Substitutions in a minibinder against 5'-methylthioadenosine phosphorylase

The target is 5'-methylthioadenosine phosphorylase from Maritimibacter sp., possibly just one domain of it.

Target sequence: MRRLVPAAFLSLCSALPAQADGFVMGAGRWDCARALEAANSGEGMAYEQLVGWLMGFWSHATFTRETGFVDIVEEVGGLKIFELTMTECQRAPGDTLLYVVSRSMIENTK

Starting binder sequence: SEEKKEARRIFTKAYQAKAEKGESAAGDMLQMIALAKRYKKGVDPEESKKKLKELWEEQFKELFPSFEDFFEVAYLVVD

The predicted pose of the binder on its target:
């Protein structure tokens, strides 16, 4: 015996939260060409903004991920994460955004 | 040292090869680094080496035909 579920009940089930892409501020909005320029300078305001943004972005990820991810980040350390992020920016098209690179690396780290 | 410089070159080439195939290159390289660091620090070295072998078999066997070559690069690229 099939019963139709009331439209209001189905609307509540269909109102699951949409997957938002978030909102990125700061150096994460830089493209890889700009990020590489700042990294290659190795000093100054742009360099420090780049490092700070990247460390903050990865730090936040450790609060939402499983213990295995946190262990990897702790063990690898910020310097190696920074270096590999810049290596990926060198490989990617120069107009790829830094946050896209960083998010992809986080999503693919298990 | 010259051994470490060669290991870094091989590591970078491995990264590029995986990335060109559309694989999860960055994640795999971070796992390699993490496990090698644990091994060098003596933190569960037997388990870390076992996990390095599993990582090699699953993600790096095409790039490193032997586990010994993979392990040597992993060991040398970390401080």
């Amino acid at each position: 015996m099939r019963r139709l579920v009331p439209a209001a009940f189905l609307s509540l089930c269909s109102a699951l939260p949409a997957q938002a892409d978030g909102f990125v501020m700061g150096a994460g909005r830089w493209d890889c060409a700009r990020a590489l320029e700042a990294a290659n300078s190795g000093e100054g305001m742009a360099y420090e903004q780049l490092v700070g943004w990247l460390m903050g972005f990865w730090s936040h990820a450790t609060f939402t991920r499983e213990t295995g991810f946190v262990d990897i980040v702790e063990e690898v350390g910020g310097l190696k994460i920074f270096e590999l992020t810049m290596t990926e920016c060198q490989r990617a098209p120069g107009d790829t955004l830094l946050y896209v690179v960083s998010r992809s690396m986080i999503e693919n780290t298990k | 040292s010259e051994e470490k410089k060669e290991a870094r070159r091989i590591f970078t080439k491995a990264y590029q090869a995986k990335a060109e195939k559309g694989e999860s290159a960055a994640g795999d390289m971070l796992q390699m680094i993490a496990l090698a660091k644990r091994y060098k620090k003596g933190v569960d070295p037997e388990e870390s080496k076992k996990k390095l072998k599993e990582l090699w078999e699953e993600q790096f066997k095409e790039l490193f035909p032997s586990f010994e070559d993979f392990f040597e690069v992993a060991y040398l690229v970390v401080d």

All structures and outcomes here are predictions, with no laboratory measurement of binding behind them.

The first variant carries A14F, and it underperforms the starting design in silico. A14, in the binder's first helix, has no stable contact with the target, and with phenylalanine there the complex cannot be modelled reliably. The ring may disturb the binder's own packing. The starting design remains the baseline.

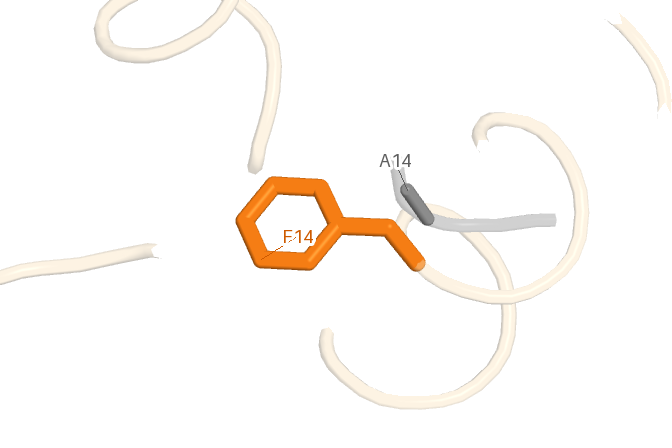
A14F, with no target residue near enough to draw; close-ups show the old side chain in gray, the new one in orange and target residues in blue. Dashes in these pictures mark polar contacts in a single prediction; the discussion ignores those that don't recur across predictions.

Combining Y15L, L30I and Q31W gives a variant that underperforms by a wide margin. In the baseline, Y15 lies against the target's L84, T87 and E88 and hydrogen-bonds to E88. On the second helix, L30 rests on the target's hydrophobic W58, V76 and L84, while Q31 grazes its I72 and K110. The variant has no dependable binding mode, and the blame cannot be assigned to one substitution.

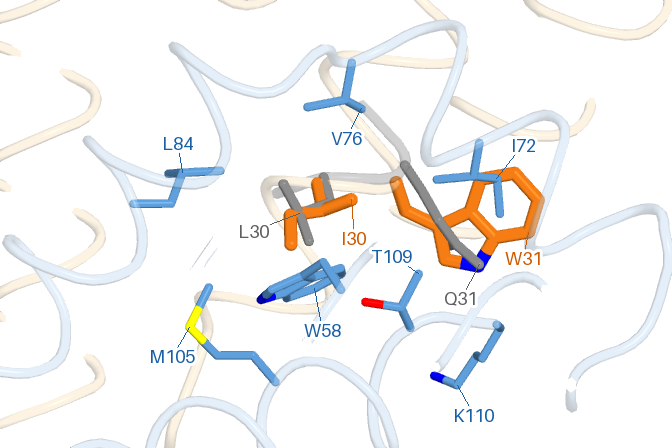
L30I and Q31W, with target residues including W58, I72, V76, L84 and K110.

Y15M alone underperforms the baseline. Methionine only brushes the target's E88, giving up the tyrosine's packing and hydrogen bond. The binder's A26 gains contact with E88, but its S24 leaves the target's N108. A flexible thioether seems a poor stand-in for a ring tipped with a hydroxyl.

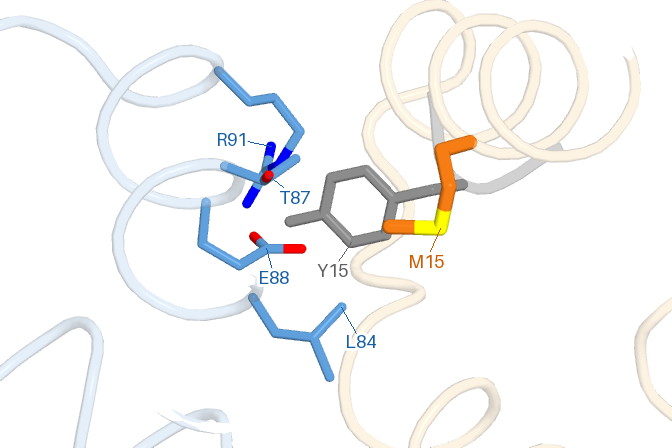
Y15M beside the target's L84, T87, E88 and R91.

With A26Y, the design underperforms badly. The small alanine on the second helix sits against the target's M105, whereas the tyrosine variant finds no convincing placement. There is probably too little room for a ring where the helices approach so closely.

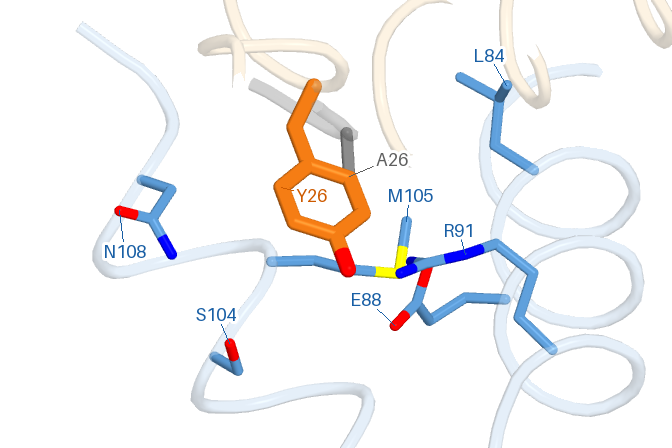
A26Y, with target residues including L84, E88, M105 and N108.

The next variant joins Y15I, L30V and R38I, and it greatly underperforms in silico. It removes the hydroxyl that bonds to the target's E88, shortens the side chain on the W58 patch, and replaces an arginine lying against the target's acidic E75. No reliable complex emerges, and any of these changes could contribute.

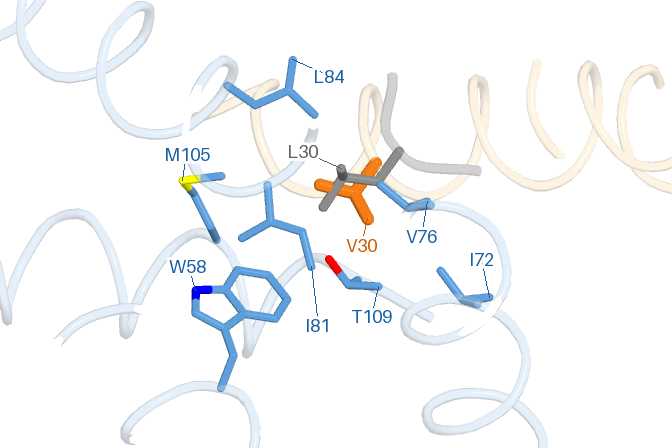
L30V, with target residues including W58, V76 and L84.

A34I underperforms by a large margin. A34, on the second helix, fits against the target's I72 and E75, but with isoleucine the binder's position becomes uncertain. A bulky, branched side chain plausibly holds the helices apart.

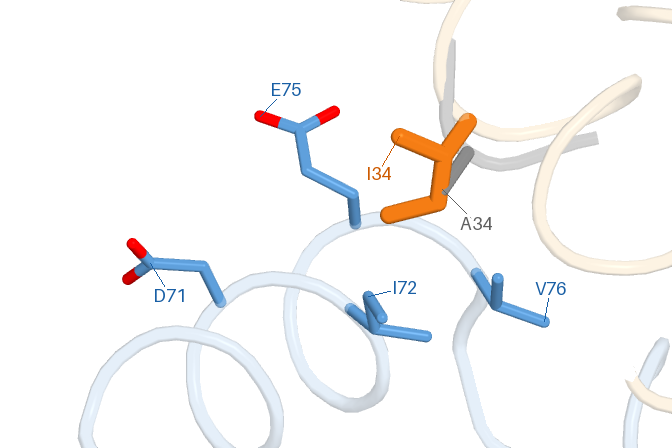
A34I beside the target's D71, I72, E75 and V76.

Together, A26K, I33L and R38E heavily underperform the baseline, which is still the starting design. They put a long, charged residue by the target's M105, reshape the contact with its V76, and bring a negative charge to its E75. Crowding and repulsion are both plausible, but there is no trustworthy model to tell them apart.

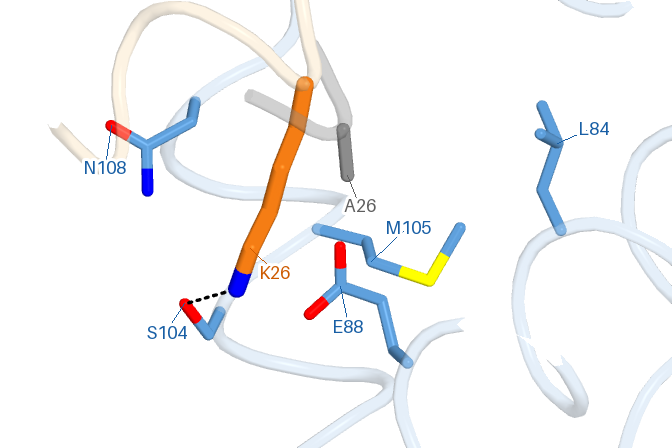
A26K, with target residues including E88, M105 and N108.

A variant with Q16E, L30I and A34G outperforms the baseline in silico. Position 16, previously without a steady contact, now lightly touches the target's positively charged R91. I30 keeps the target's W58 and L84 and trades V76 for T109, while G34 only skims I72, E75 and V76. Elsewhere, binder residues A26, Q31 and K41 gain packing with the target's E88, K110 and E75, respectively. Y15 loses the target's L84, and K37 loses its hydrogen bond to the target's V76 backbone. The helix may be settling differently, though no single substitution can take the credit. All three carry forward into the new baseline.

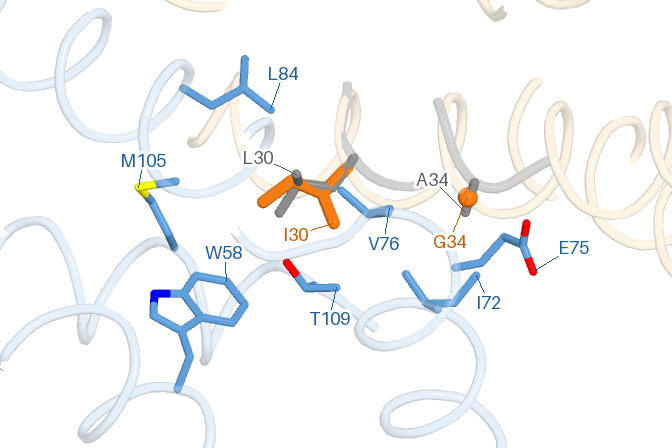
L30I and A34G, with target residues including W58, I72, E75, L84 and T109.

Y15K markedly underperforms this baseline. The tyrosine now lies along the target's T87, E88 and R91 and still hydrogen-bonds to E88, but lysine holds no lasting contact. The binder's S24 picks up a hydrogen bond to E88, while A19 loses the target's R91. A positive charge near E88 apparently cannot replace the ring, perhaps because R91 is also close.

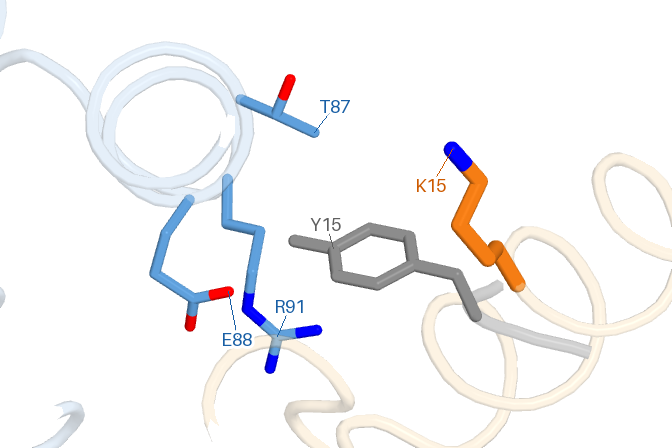
Y15K beside the target's T87, E88 and R91.

The conservative Y15F also underperforms by a wide margin. Phenylalanine keeps contact with the target's T87 but loses E88 and R91. Since only the hydroxyl is removed, its hydrogen bond to E88 likely helps hold the ring in place.

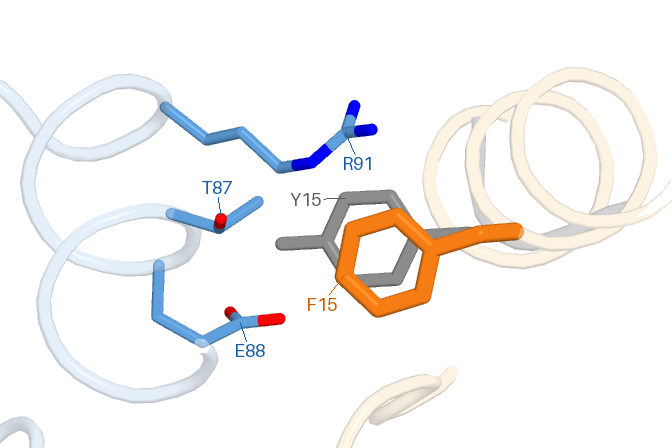
Y15F beside the target's T87, E88 and R91.

Introduced together, K13E, Y15E and R38K underperform in silico. Position 13 stays clear of the target, E15 forms a salt bridge with the target's R91 while losing T87 and E88, and K38 still meets its E75. The binder's A19 no longer rests on R91, nor do K37 and K41 on E75. The new salt bridge does not rescue the combination.

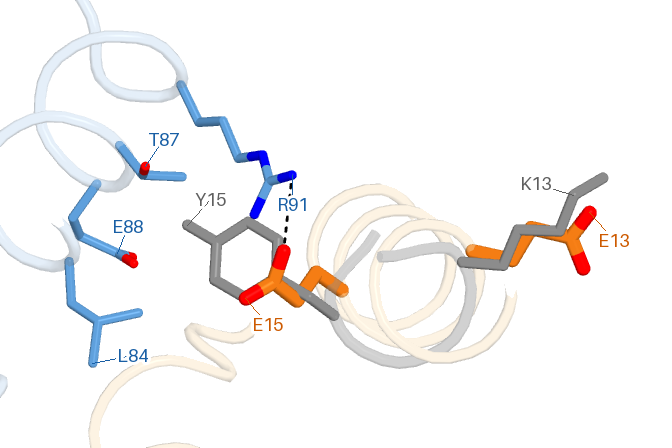
Y15E and K13E, with the target's L84, T87, E88 and R91.

For Y15L, the result is severe underperformance. Leucine merely grazes the target's R91 and cannot hydrogen-bond to E88, although the binder's M29 gains contact with the target's L84. Hydrophobic bulk alone appears insufficient on this polar patch.

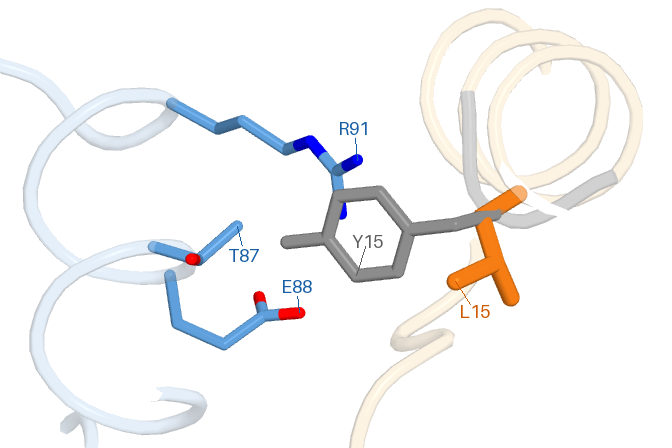
Y15L beside the target's T87, E88 and R91.

V73A outperforms the baseline in silico. This position is in the binder's fourth helix, and neither valine nor alanine makes a steady contact with the target, so the interface does not explain the gain. Alanine's greater helix propensity may help the fold. The substitution is kept.

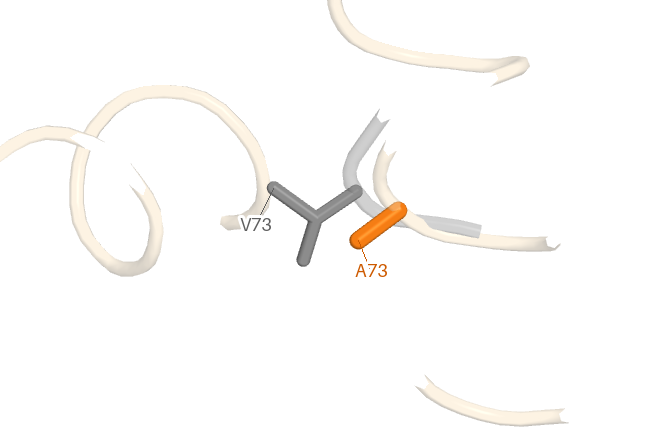
V73A, with no target residue near enough to draw.

On this updated baseline, Y15M again underperforms. The tyrosine's hydrogen bond to the target's E88 and packing with T87 and R91 give way to faint contacts with L84, T87 and E88. The binder's S24 leaves the target's N108 and bonds to E88, and R38 loses the target's D71. Why methionine costs less than phenylalanine or leucine did is not evident from the contacts.

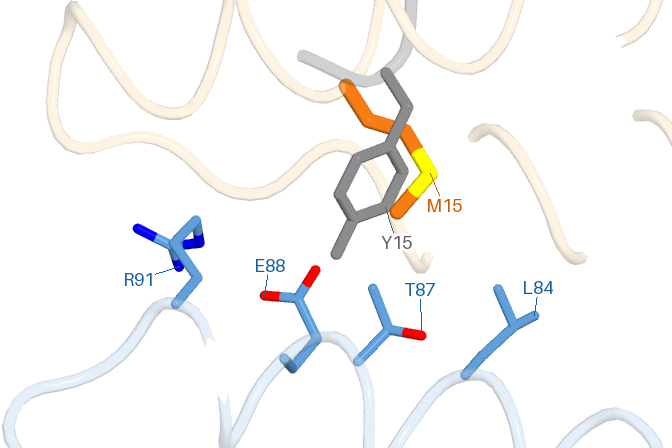
Y15M beside the target's L84, T87, E88 and R91.

With V43K, the design outperforms the baseline. Valine, in the loop after the second helix, has no steady target contact, whereas lysine reaches the target's E75 and forms a salt bridge. This added charge pairing is the likely source of the predicted gain, and K43 joins the baseline.

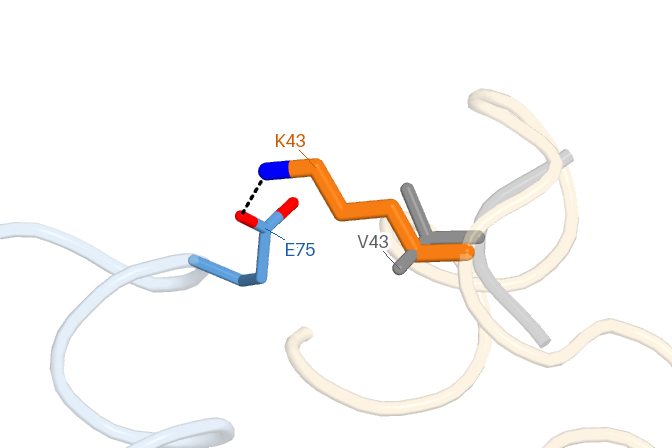
V43K and the target's E75.

R38A underperforms in silico. Arginine lies across the target's acidic D71 and E75, but alanine retains only E75. The salt bridge from the binder's K43 also disappears, as does the contact of L35 with the target's I72. The long, positive side chain seems to steady its neighbours as well.

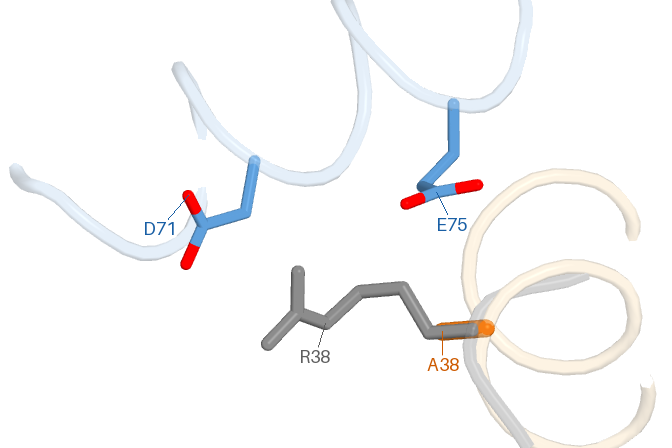
R38A beside the target's D71 and E75.

The L35K variant underperforms the baseline. Both leucine and lysine at this second-helix position touch the target's I72, so the contacts offer no clear explanation. Leucine may simply be the better partner for a hydrophobic side chain.

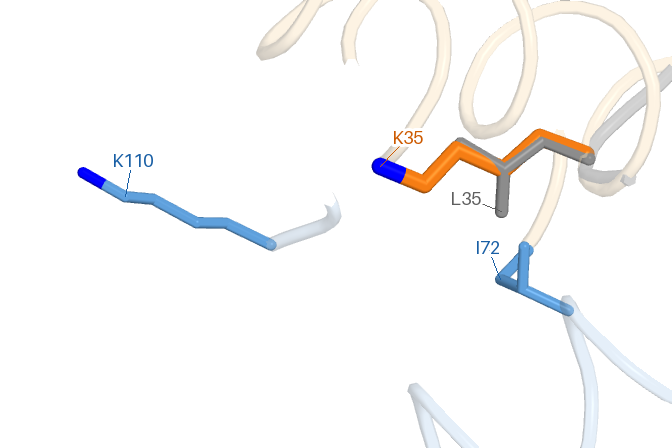
L35K beside the target's I72 and K110.

R38Q underperforms as well. Glutamine keeps the target's E75 but not D71, and the K43 salt bridge is lost, just as with alanine. Polarity alone appears unable to replace arginine's reach and charge.

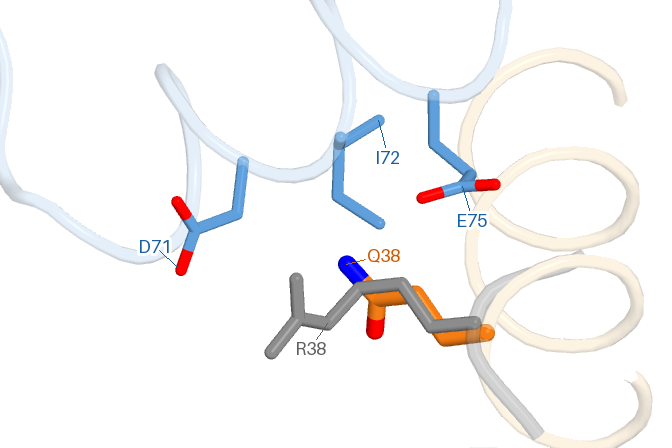
R38Q beside the target's D71, I72 and E75.

A variant combining A19E, A26M and G27N underperforms greatly in silico. In the baseline, A19 rests on the target's R91, A26 meets its E88 and M105, and G27 skims its M105, N108 and T109. With all three enlarged, no credible binding mode is found. Crowding is a reasonable inference, although the individual effects are unknown.

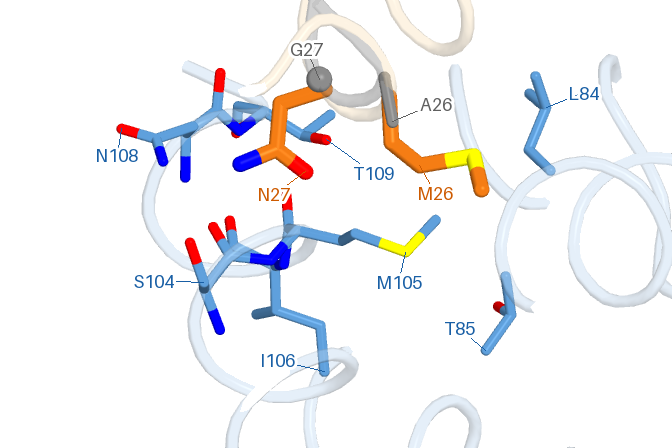
A26M and G27N laid onto the earlier design's pose, with target residues including L84, M105, N108 and T109.

The best design overall carries Q16E, L30I, A34G, V43K and V73A. It far outperforms the starting design in silico, and its interface is predicted with confidence.

Final binder sequence: SEEKKEARRIFTKAYEAKAEKGESAAGDMIQMIGLAKRYKKGKDPEESKKKLKELWEEQFKELFPSFEDFFEAAYLVVD

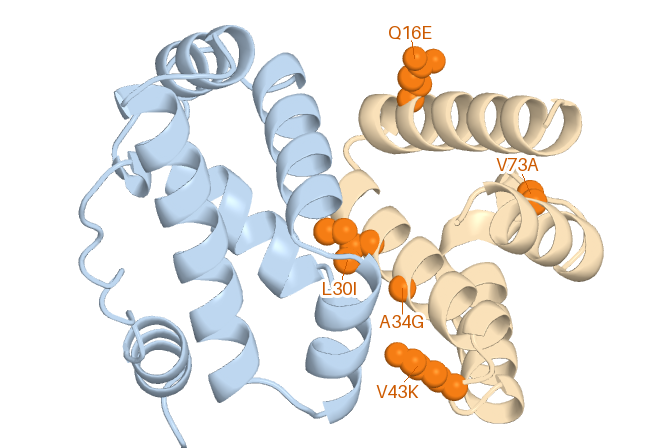
The final complex, with the target in pale blue, the binder in pale orange and the side chains that differ from the start as orange spheres.

Against this target, the predictions favor tyrosine at binder position 15, with its ring along the target's T87 and R91 and its hydroxyl bonded to E88. Every replacement tried there underperforms. They favor aliphatic side chains in the middle of the interface: I30 on the target's W58, L84 and T109, I33 by its V76 and K80, and L35 on its I72. Alongside, the binder's S24 and Q31 engage the target around N108. At the target's acidic D71 and E75, they favor long, positive side chains, with K37 and R38 lying against the patch and K41 and K43 forming salt bridges to E75.

The predictions also favor keeping binder positions 26 and 34 small, and possibly 19 and 27, which were only changed in combination. Alanine at 73 is preferred for reasons the interface does not reveal. The changes to avoid are bulk where the helices meet closely, phenylalanine at 14, lysine at 35, and a shorter, neutral residue in place of R38.